# Interface changes in a minibinder against an XRE family transcriptional regulator

The target was an XRE family transcriptional regulator from Bacillota.

Target sequence: MSTVAETVKRILDEQGRTQAWVIEKMNLINPGLHMEKSKFSAIAVGKRKMSSDELLTFCMALEVSPDEFIKKHDREKEVV

Starting binder sequence: SKEEVRRSAKSLIRAVKEATKDAGESLEEVARSILRFARIAAEKREILGDTPLVKQLRRIARALNEREMLKLVKEVRQ

This is the structural model for those sequences.
Amino acid sequence: MSTVAETVKRILDEQGRTQAWVIEKMNLINPGLHMEKSKFSAIAVGKRKMSSDELLTFCMALEVSPDEFIKKHDREKEVV
Amino acid sequence: SKEEVRRSAKSLIRAVKEATKDAGESLEEVARSILRFARIAAEKREILGDTPLVKQLRRIARALNEREMLKLVKEVRQ
Repeated sequence: MSTVAETVKRILDEQGRTQAWVIEKMNLINPGLHMEKSKFSAIAVGKRKMSSDELLTFCMALEVSPDEFIKKHDREKEVV
Repeated sequence: SKEEVRRSAKSLIRAVKEATKDAGESLEEVARSILRFARIAAEKREILGDTPLVKQLRRIARALNEREMLKLVKEVRQ
């Protein structure tokens, strides 16, 4: 249960983007990354860790801040 | 100003390092990745939107060289 994996899936769902679309955009932005469907899917389900190159490329492709990956919900839990 | 860019760059190093902490990358590796993307943001205008992240990276590319970026790692490590 990776917070990175949950965040990736949430952002794609919120923006209505397919994995295929974002992979293509990432490879246009950063050709040396060579992102593949199998690698991206593994990141999205938490089987592969996301590198800083992959994170930055993803953020540029989907126009989001790296801060989206820091918003852990445990900091927002309130105890009454 | 260059001081504002330095602060922004340190904040970005911290954010990326925290966001990808499970990957086990050094602060130096994160800083080098940011510098690489600063060049991409400066060079790939055709396919990049003018987003806050892209603007931040372009400012870094104009204001800071590689030695200065790696020096920021030492400041972040403190």

All structures and binding outcomes described here were computed rather than measured.

## L48M

Binder loop residue Leu48, which lay against target Ile29 and Met60, was changed to methionine. With L48M, predicted binding went down, and the starting design remained the running best. Met48 touched the same residues, but binder Val16 lost target Leu56 and binder Ile47 lost target Leu28. Leucine's shape may suit this hydrophobic patch better.

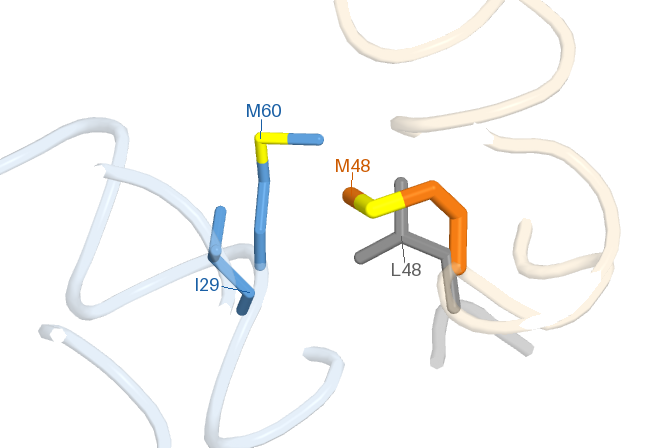
L48M beside target Ile29 and Met60, with the old side chain gray, the new one orange and target residues blue. The close-ups each come from a single predicted structure, whose polar contacts are dashed; the text follows the consensus of the predictions, so the two can differ.

## A15T

A15T enlarged a residue in binder helix 1 that only grazed target Asp67 and Ile70. Computationally, the mutant bound more favorably than the running best, and the change was carried forward. Thr15 packed against target Pro66 and Asp67, although binder Val16 lost target Leu56. The larger side chain probably filled space that alanine had left open.

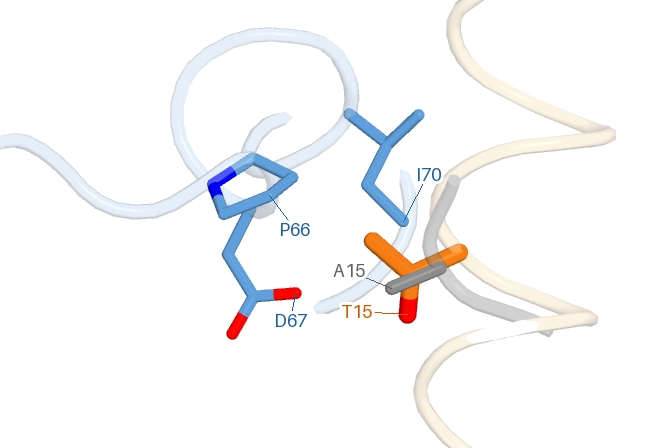
A15T with target Pro66, Asp67 and Ile70.

## I34V

I34V shortened a residue in binder helix 2 that had marginal contact with target Leu56. The predicted result was parity with the running best, and the change was not kept. Val34 was just as peripheral, suggesting that the missing methyl group mattered little. Binder Val16 regained target Leu56, while binder Ala19 lost target Leu55.

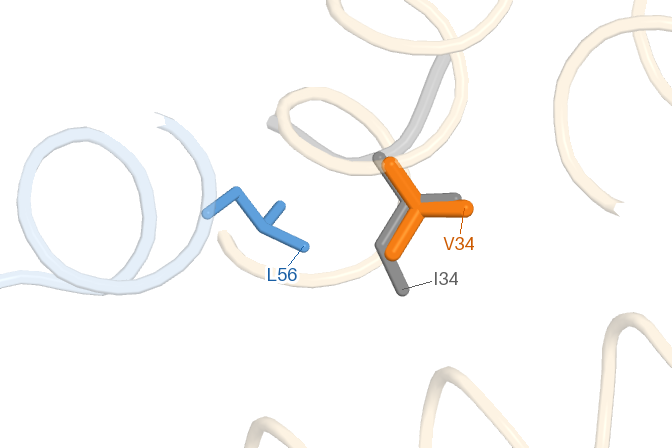
I34V with target Leu56.

## L12I, I47A and G49L

This mutant combined L12I in helix 1 with the loop changes I47A and G49L. Binder Ile47 had rested on target Leu28 and Ile29, while binder Leu12 and Gly49 only brushed target Pro66 and Glu63, respectively. The prediction pointed to a loss in affinity, and the set was dropped.

Leu49 reached target Glu63, but Ile12 and Ala47 made no lasting contact, and binder Leu48 lost target Met60. Reduced hydrophobic packing by the loop was a plausible cause, although no change was tested alone.

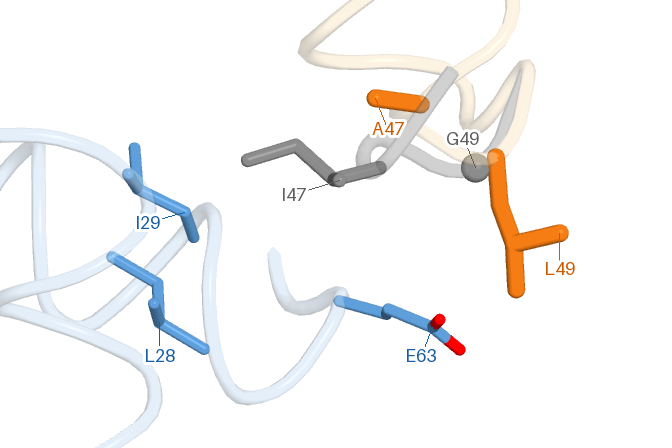
I47A and G49L with target Leu28, Ile29 and Glu63.

## D22H

Asp22, in binder helix 1, lay against target Lys49. When D22H was made, predicted binding stayed put, and aspartate was retained. His22 touched the same lysine, which suggested that this contact did not require a negative charge.

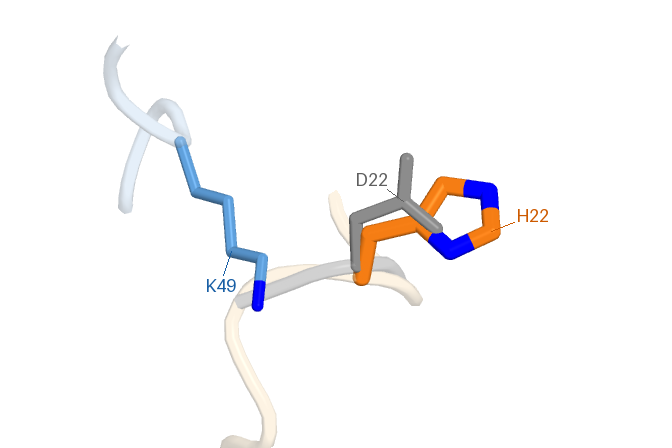
D22H with target Lys49.

## E29A

E29A trimmed a glutamate in binder helix 2 that scarcely reached target Ser52. In the calculations, the mutant bound comparably to the running best and was not adopted. Ala29 had no stable target contact, and the rest of the interface was unchanged, so the glutamate had probably contributed little.

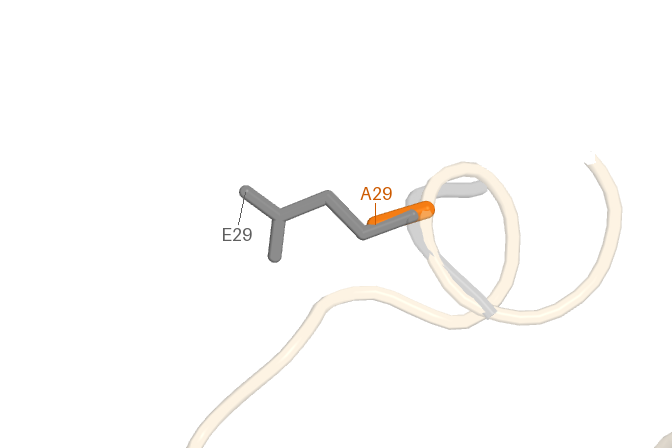
E29A, with no target residue near enough to be drawn.

## L53F

L53F put an aromatic ring in binder helix 3, where leucine had contacted target Cys59 and Pro66. Modelled binding was level with the running best, and leucine stayed. Phe53 kept both partners and added target Leu56, but binder Val16 and Ala19 lost target Leu55. The gains and losses in packing may have offset each other.

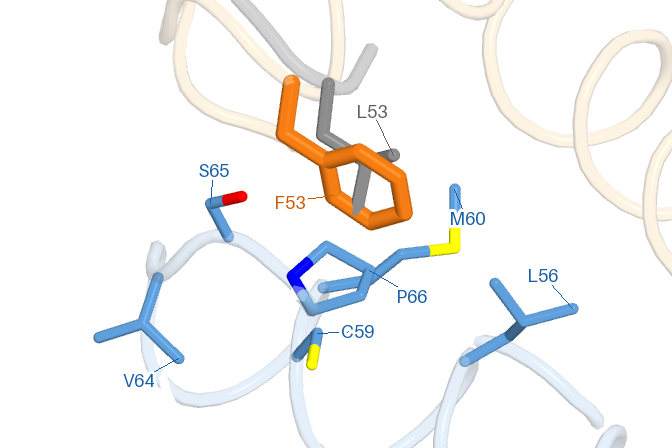
L53F with target Leu56, Cys59, Met60 and Pro66.

## L12F, K44R and L57D

L12F, K44R and L57D altered one residue in each binder helix. Lys44 had hydrogen-bonded to the backbone of target Leu28, while Leu12 and Leu57 lightly touched target Pro66 and Met60, respectively. Affinity was expected to fall, and none of the changes was kept.

Phe12 packed against target Leu56 and Pro66, and Arg44 kept the hydrogen bond while adding target Pro31. Asp57, however, placed a charge near the nonpolar target Met60, and binder helix 1 lost contacts with target Ser51 and Leu55. Either could have outweighed the new packing.

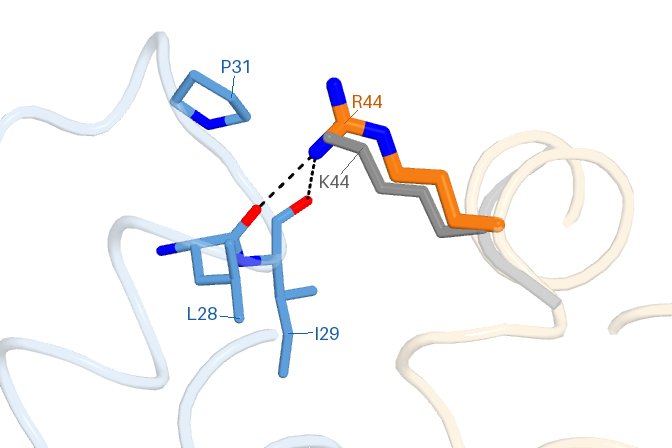
K44R with target Leu28, Ile29 and Pro31.

## S33Y

Ser33, in binder helix 2, formed hydrogen bonds with target Ser52 and Asp53, including the latter's backbone. On introducing S33Y, predicted binding declined, so serine was retained. Tyr33 leaned on target Asp53 but made none of those bonds. The site probably favored a small side chain holding its hydroxyl close to the binder backbone.

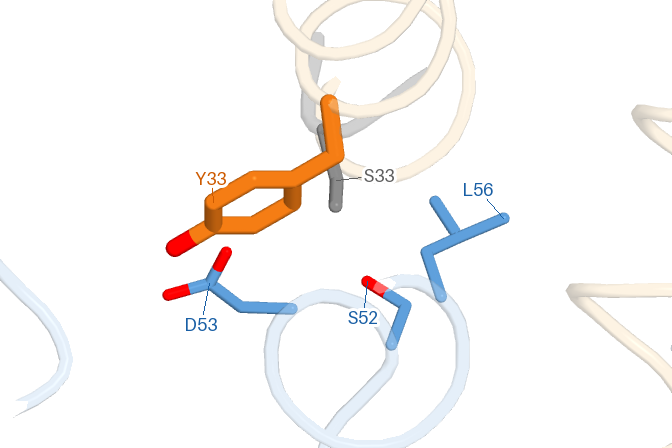
S33Y with target Ser52, Asp53 and Leu56.

## A19L, I47E and L53Y

A19L, I47E and L53Y were made together. In the binder, Ala19 of helix 1 had touched target Leu55, Ile47 had covered target Leu28 and Ile29, and Leu53 had met target Cys59 and Pro66. Computed binding compared unfavorably with the running best, and the mutant was discarded.

Leu19 and Tyr53 both spread over more of the target, but Glu47 left the hydrophobic patch and only skimmed target Lys25. Binder Ser33 also lost a hydrogen bond to target Asp53. A charge at position 47 or crowding by the larger residues may have been responsible.

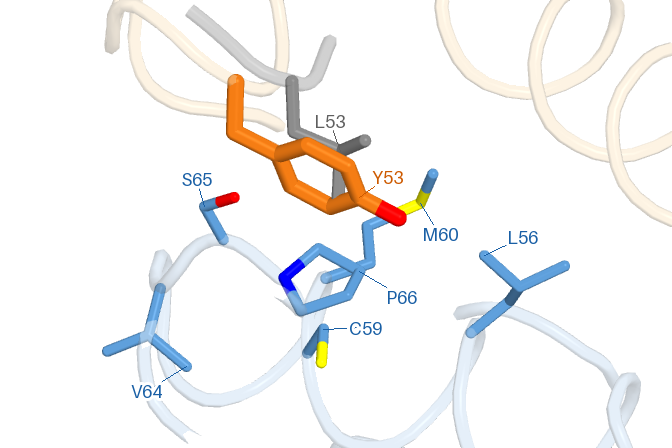
L53Y with target Cys59, Val64, Ser65 and Pro66.

## T15M

T15M lengthened the binder residue that sat against target Pro66 and Asp67. The binding prediction showed parity with the running best, and threonine was kept. Met15 held the same partners, while binder Val16 lost target Leu55. Position 15 thus appeared to benefit from packing more than from threonine's hydroxyl.

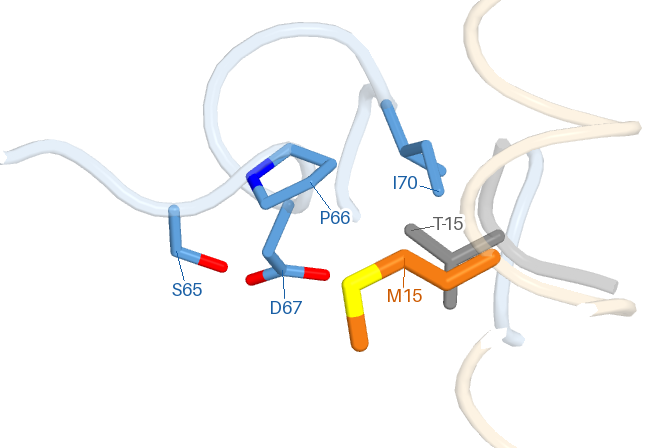
T15M with target Ser65, Pro66, Asp67 and Ile70.

## K44E

K44E reversed the charge of the residue in binder helix 2 that hydrogen-bonded to the backbone of target Leu28. No real difference in affinity was predicted, and lysine remained. Glu44 had no persistent target contact, and binder Ile40 and Ile47 lost target Asn30 and Ile29, respectively. The hydrogen bond seemed dispensable, perhaps because water could replace it.

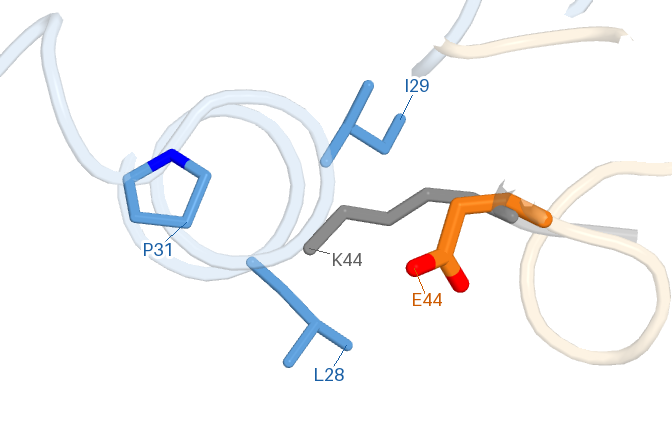
K44E with target Leu28, Ile29 and Pro31.

## T15N, V16I and E18F

T15N, V16I and E18F all lay in binder helix 1. Thr15 had contacted target Pro66 and Asp67; Val16, target Ser52, Leu55 and Pro66; and Glu18, target Ile70. With these changes, modelled binding went down, and the running best stood.

Asn15 hydrogen-bonded to target Asp67 and touched target Ile70 but left Pro66. Ile16 exchanged target Leu55 for Leu56, and Phe18 stayed on target Ile70. Lost packing at position 15 may have contributed, but the effects could not be separated.

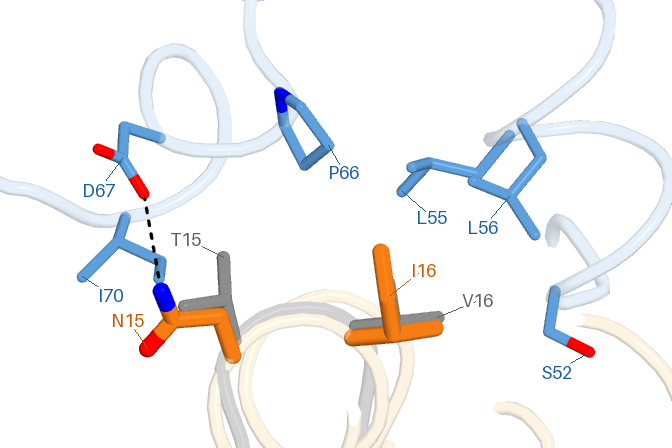
V16I and T15N with target Ser52, Leu55, Leu56, Pro66, Asp67 and Ile70.

## E25K

E25K replaced a binder loop glutamate that lay against target Ser51 and Ser52 and hydrogen-bonded to both the side chain and backbone of Ser52. Computationally, the mutant bound less favorably than the running best and was set aside.

Lys25 hardly reached target Ser51, the hydrogen bonds disappeared, and binder helix 1 lost contacts with target Ser51 and Leu55. Target Ser52 begins a helix, where exposed backbone amides typically favor an acceptor such as a carboxylate. Lysine's inability to fill that role probably explained the loss.

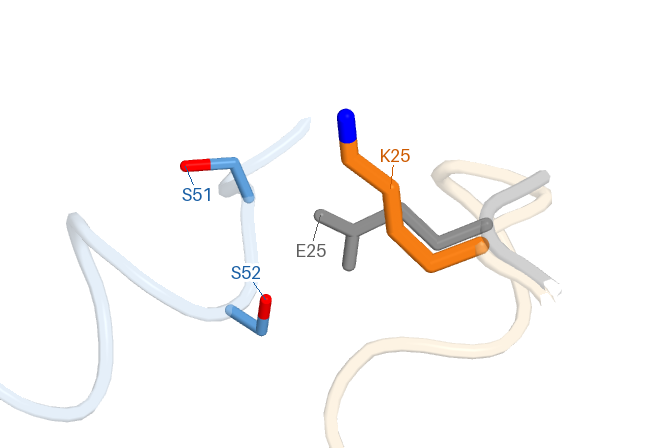
E25K with target Ser51 and Ser52.

## D22E, F37A and A42V

D22E was combined with F37A and A42V, both in binder helix 2. Asp22 had touched target Lys49, Phe37 had spanned target Asp53, Leu56, Thr57 and Met60, and Ala42 had no regular target partner. The predicted result was a gain in binding, and this mutant became the running best.

Glu22 stayed on target Lys49, Ala37 touched only target Leu56, and Val42 remained off the interface. Binder Ser33 gained packing against target Ser52 and Asp53, and binder Val16 regained target Leu56, although it and binder Ala19 lost target Leu55. Removing the ring may have let the helices settle closer, but no single change could be credited.

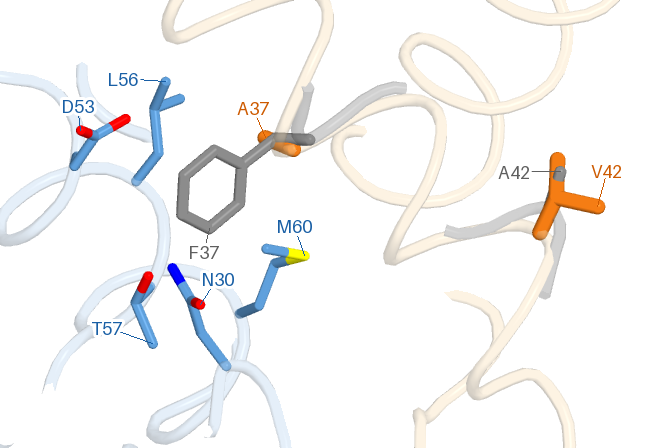
F37A and A42V with target Asn30, Asp53, Leu56, Thr57 and Met60.

## I47V

Binder Ile47 now contacted target Leu28 and Ile29 and hydrogen-bonded through its backbone to target Lys25. I47V was expected to make little difference to affinity and was not carried forward. Val47 lost target Leu28 but kept target Ile29 and the hydrogen bond, so a smaller hydrophobic residue appeared sufficient.

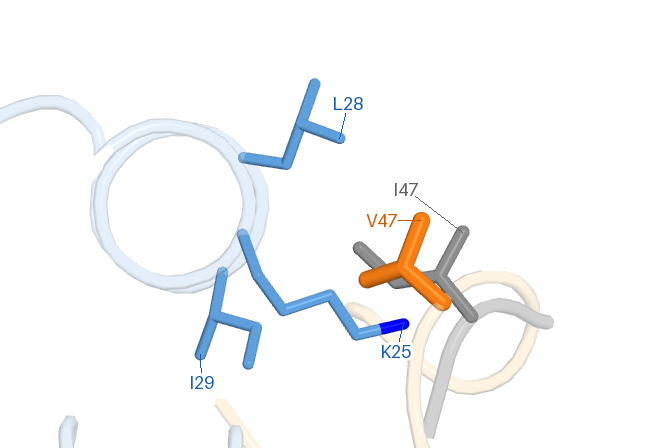
I47V with target Lys25, Leu28 and Ile29.

## T15I, I40V and T51R

This mutant carried T15I, I40V and T51R. Binder Thr15 had touched target Pro66 and Asp67, Ile40 in helix 2 had met target Ile29 and Asn30, and loop residue Thr51 had rested on target Glu63. Predicted binding held steady, and the running best was unchanged.

Ile15 added target Ile70, Val40 traded target Asn30 for Met60, and Arg51 lay against target Glu63 without forming a salt bridge. The rearranged packing apparently offered no net benefit.

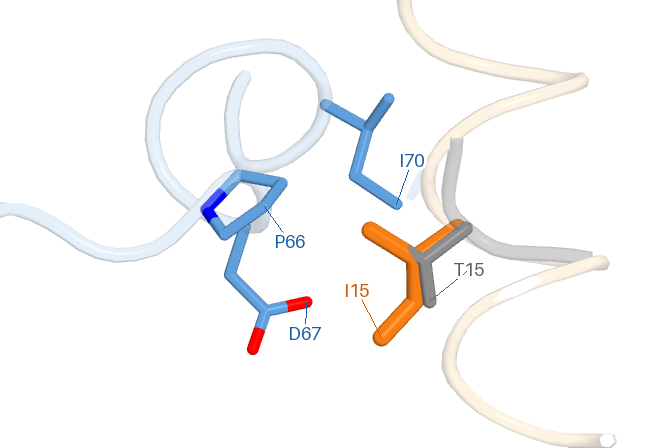
T15I with target Pro66, Asp67 and Ile70.

## A19Y, I40K and L48I

A19Y, I40K and L48I were introduced together. Binder Ala19 had contacted target Phe69; Ile40, target Ile29 and Asn30; and Leu48, target Ile29 and Met60. In the calculations, the mutant bound less well than the running best and was rejected.

Tyr19 packed broadly and hydrogen-bonded to target Asp67, but binder Thr15 and Glu18 lost target Asp67 and Ile70, respectively. Lys40 made only glancing contacts, while Ile48 kept leucine's partners. Displaced neighbors, weaker packing at position 40 or the altered shape at position 48 could each have contributed.

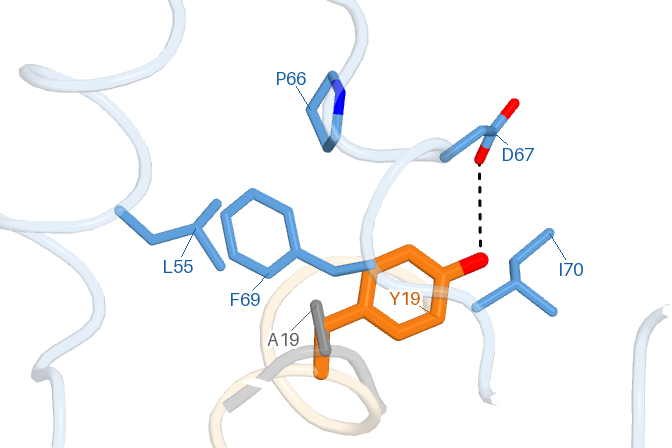
A19Y with target Leu55, Pro66, Asp67, Phe69 and Ile70.

## K44R

K44R was tested alone, replacing the binder lysine that bonded to the backbone of target Leu28. Computed binding was on a par with the running best, and lysine was retained. Arg44 gave up the hydrogen bond and packed against target Pro31, consistent with the tolerance seen for K44E.

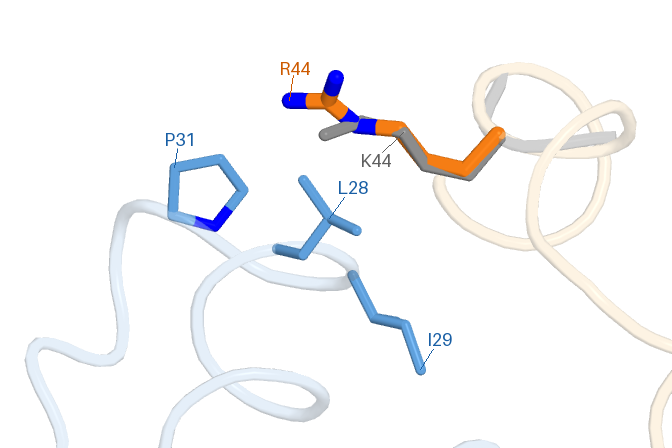
K44R with target Leu28, Ile29 and Pro31.

## The design with A15T, D22E, F37A and A42V

The best design overall carried A15T, D22E, F37A and A42V. Its predicted binding was far better than that of the starting design, and its interface was modelled with confidence.

Final binder sequence: SKEEVRRSAKSLIRTVKEATKEAGESLEEVARSILRAARIAVEKREILGDTPLVKQLRRIARALNEREMLKLVKEVRQ

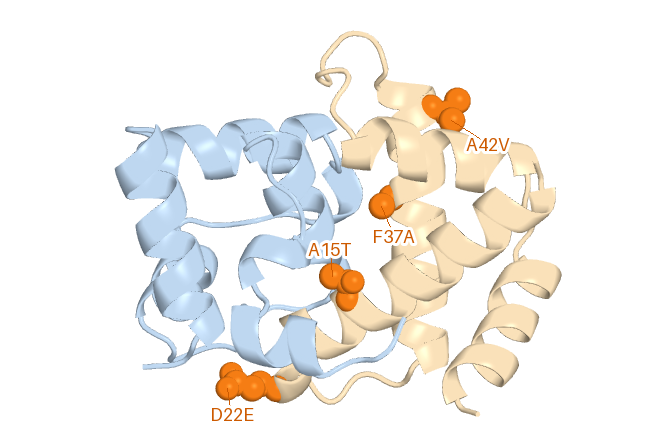
The final complex, with the target pale blue, the binder pale orange and the changed side chains as orange spheres.

## What the predictions favored

The predictions favored a polar anchor at target Ser52 and Asp53, with a carboxylate at binder position 25 and a small hydroxyl residue at 33. Binder Arg36 added a salt bridge to target Asp53, although it was never varied.

Hydrophobic packing flanked this anchor. The target patch of Leu28, Ile29 and Met60 was best served by leucine at binder position 48 and isoleucine or valine at 47 and probably 40. Around target Pro66, binder position 15 favored threonine or methionine over alanine, and 53 accepted leucine or phenylalanine. Binder Val16 and Ala37 covered target Leu56, with alanine at 37 supported only in combination with Glu22 and Val42. Binder positions 22, 29, 34 and 44 tolerated the single changes tried.

The clearest choices to avoid in the binder were lysine at 25, tyrosine at 33 and methionine at 48. Combined mutants also cautioned, less directly, against charges at 40, 47 or 57, alanine at 47 and bulky residues at 19. Added contacts often brought no predicted gain, and the favored designs preserved both the polar anchor and the hydrophobic contacts of the loop.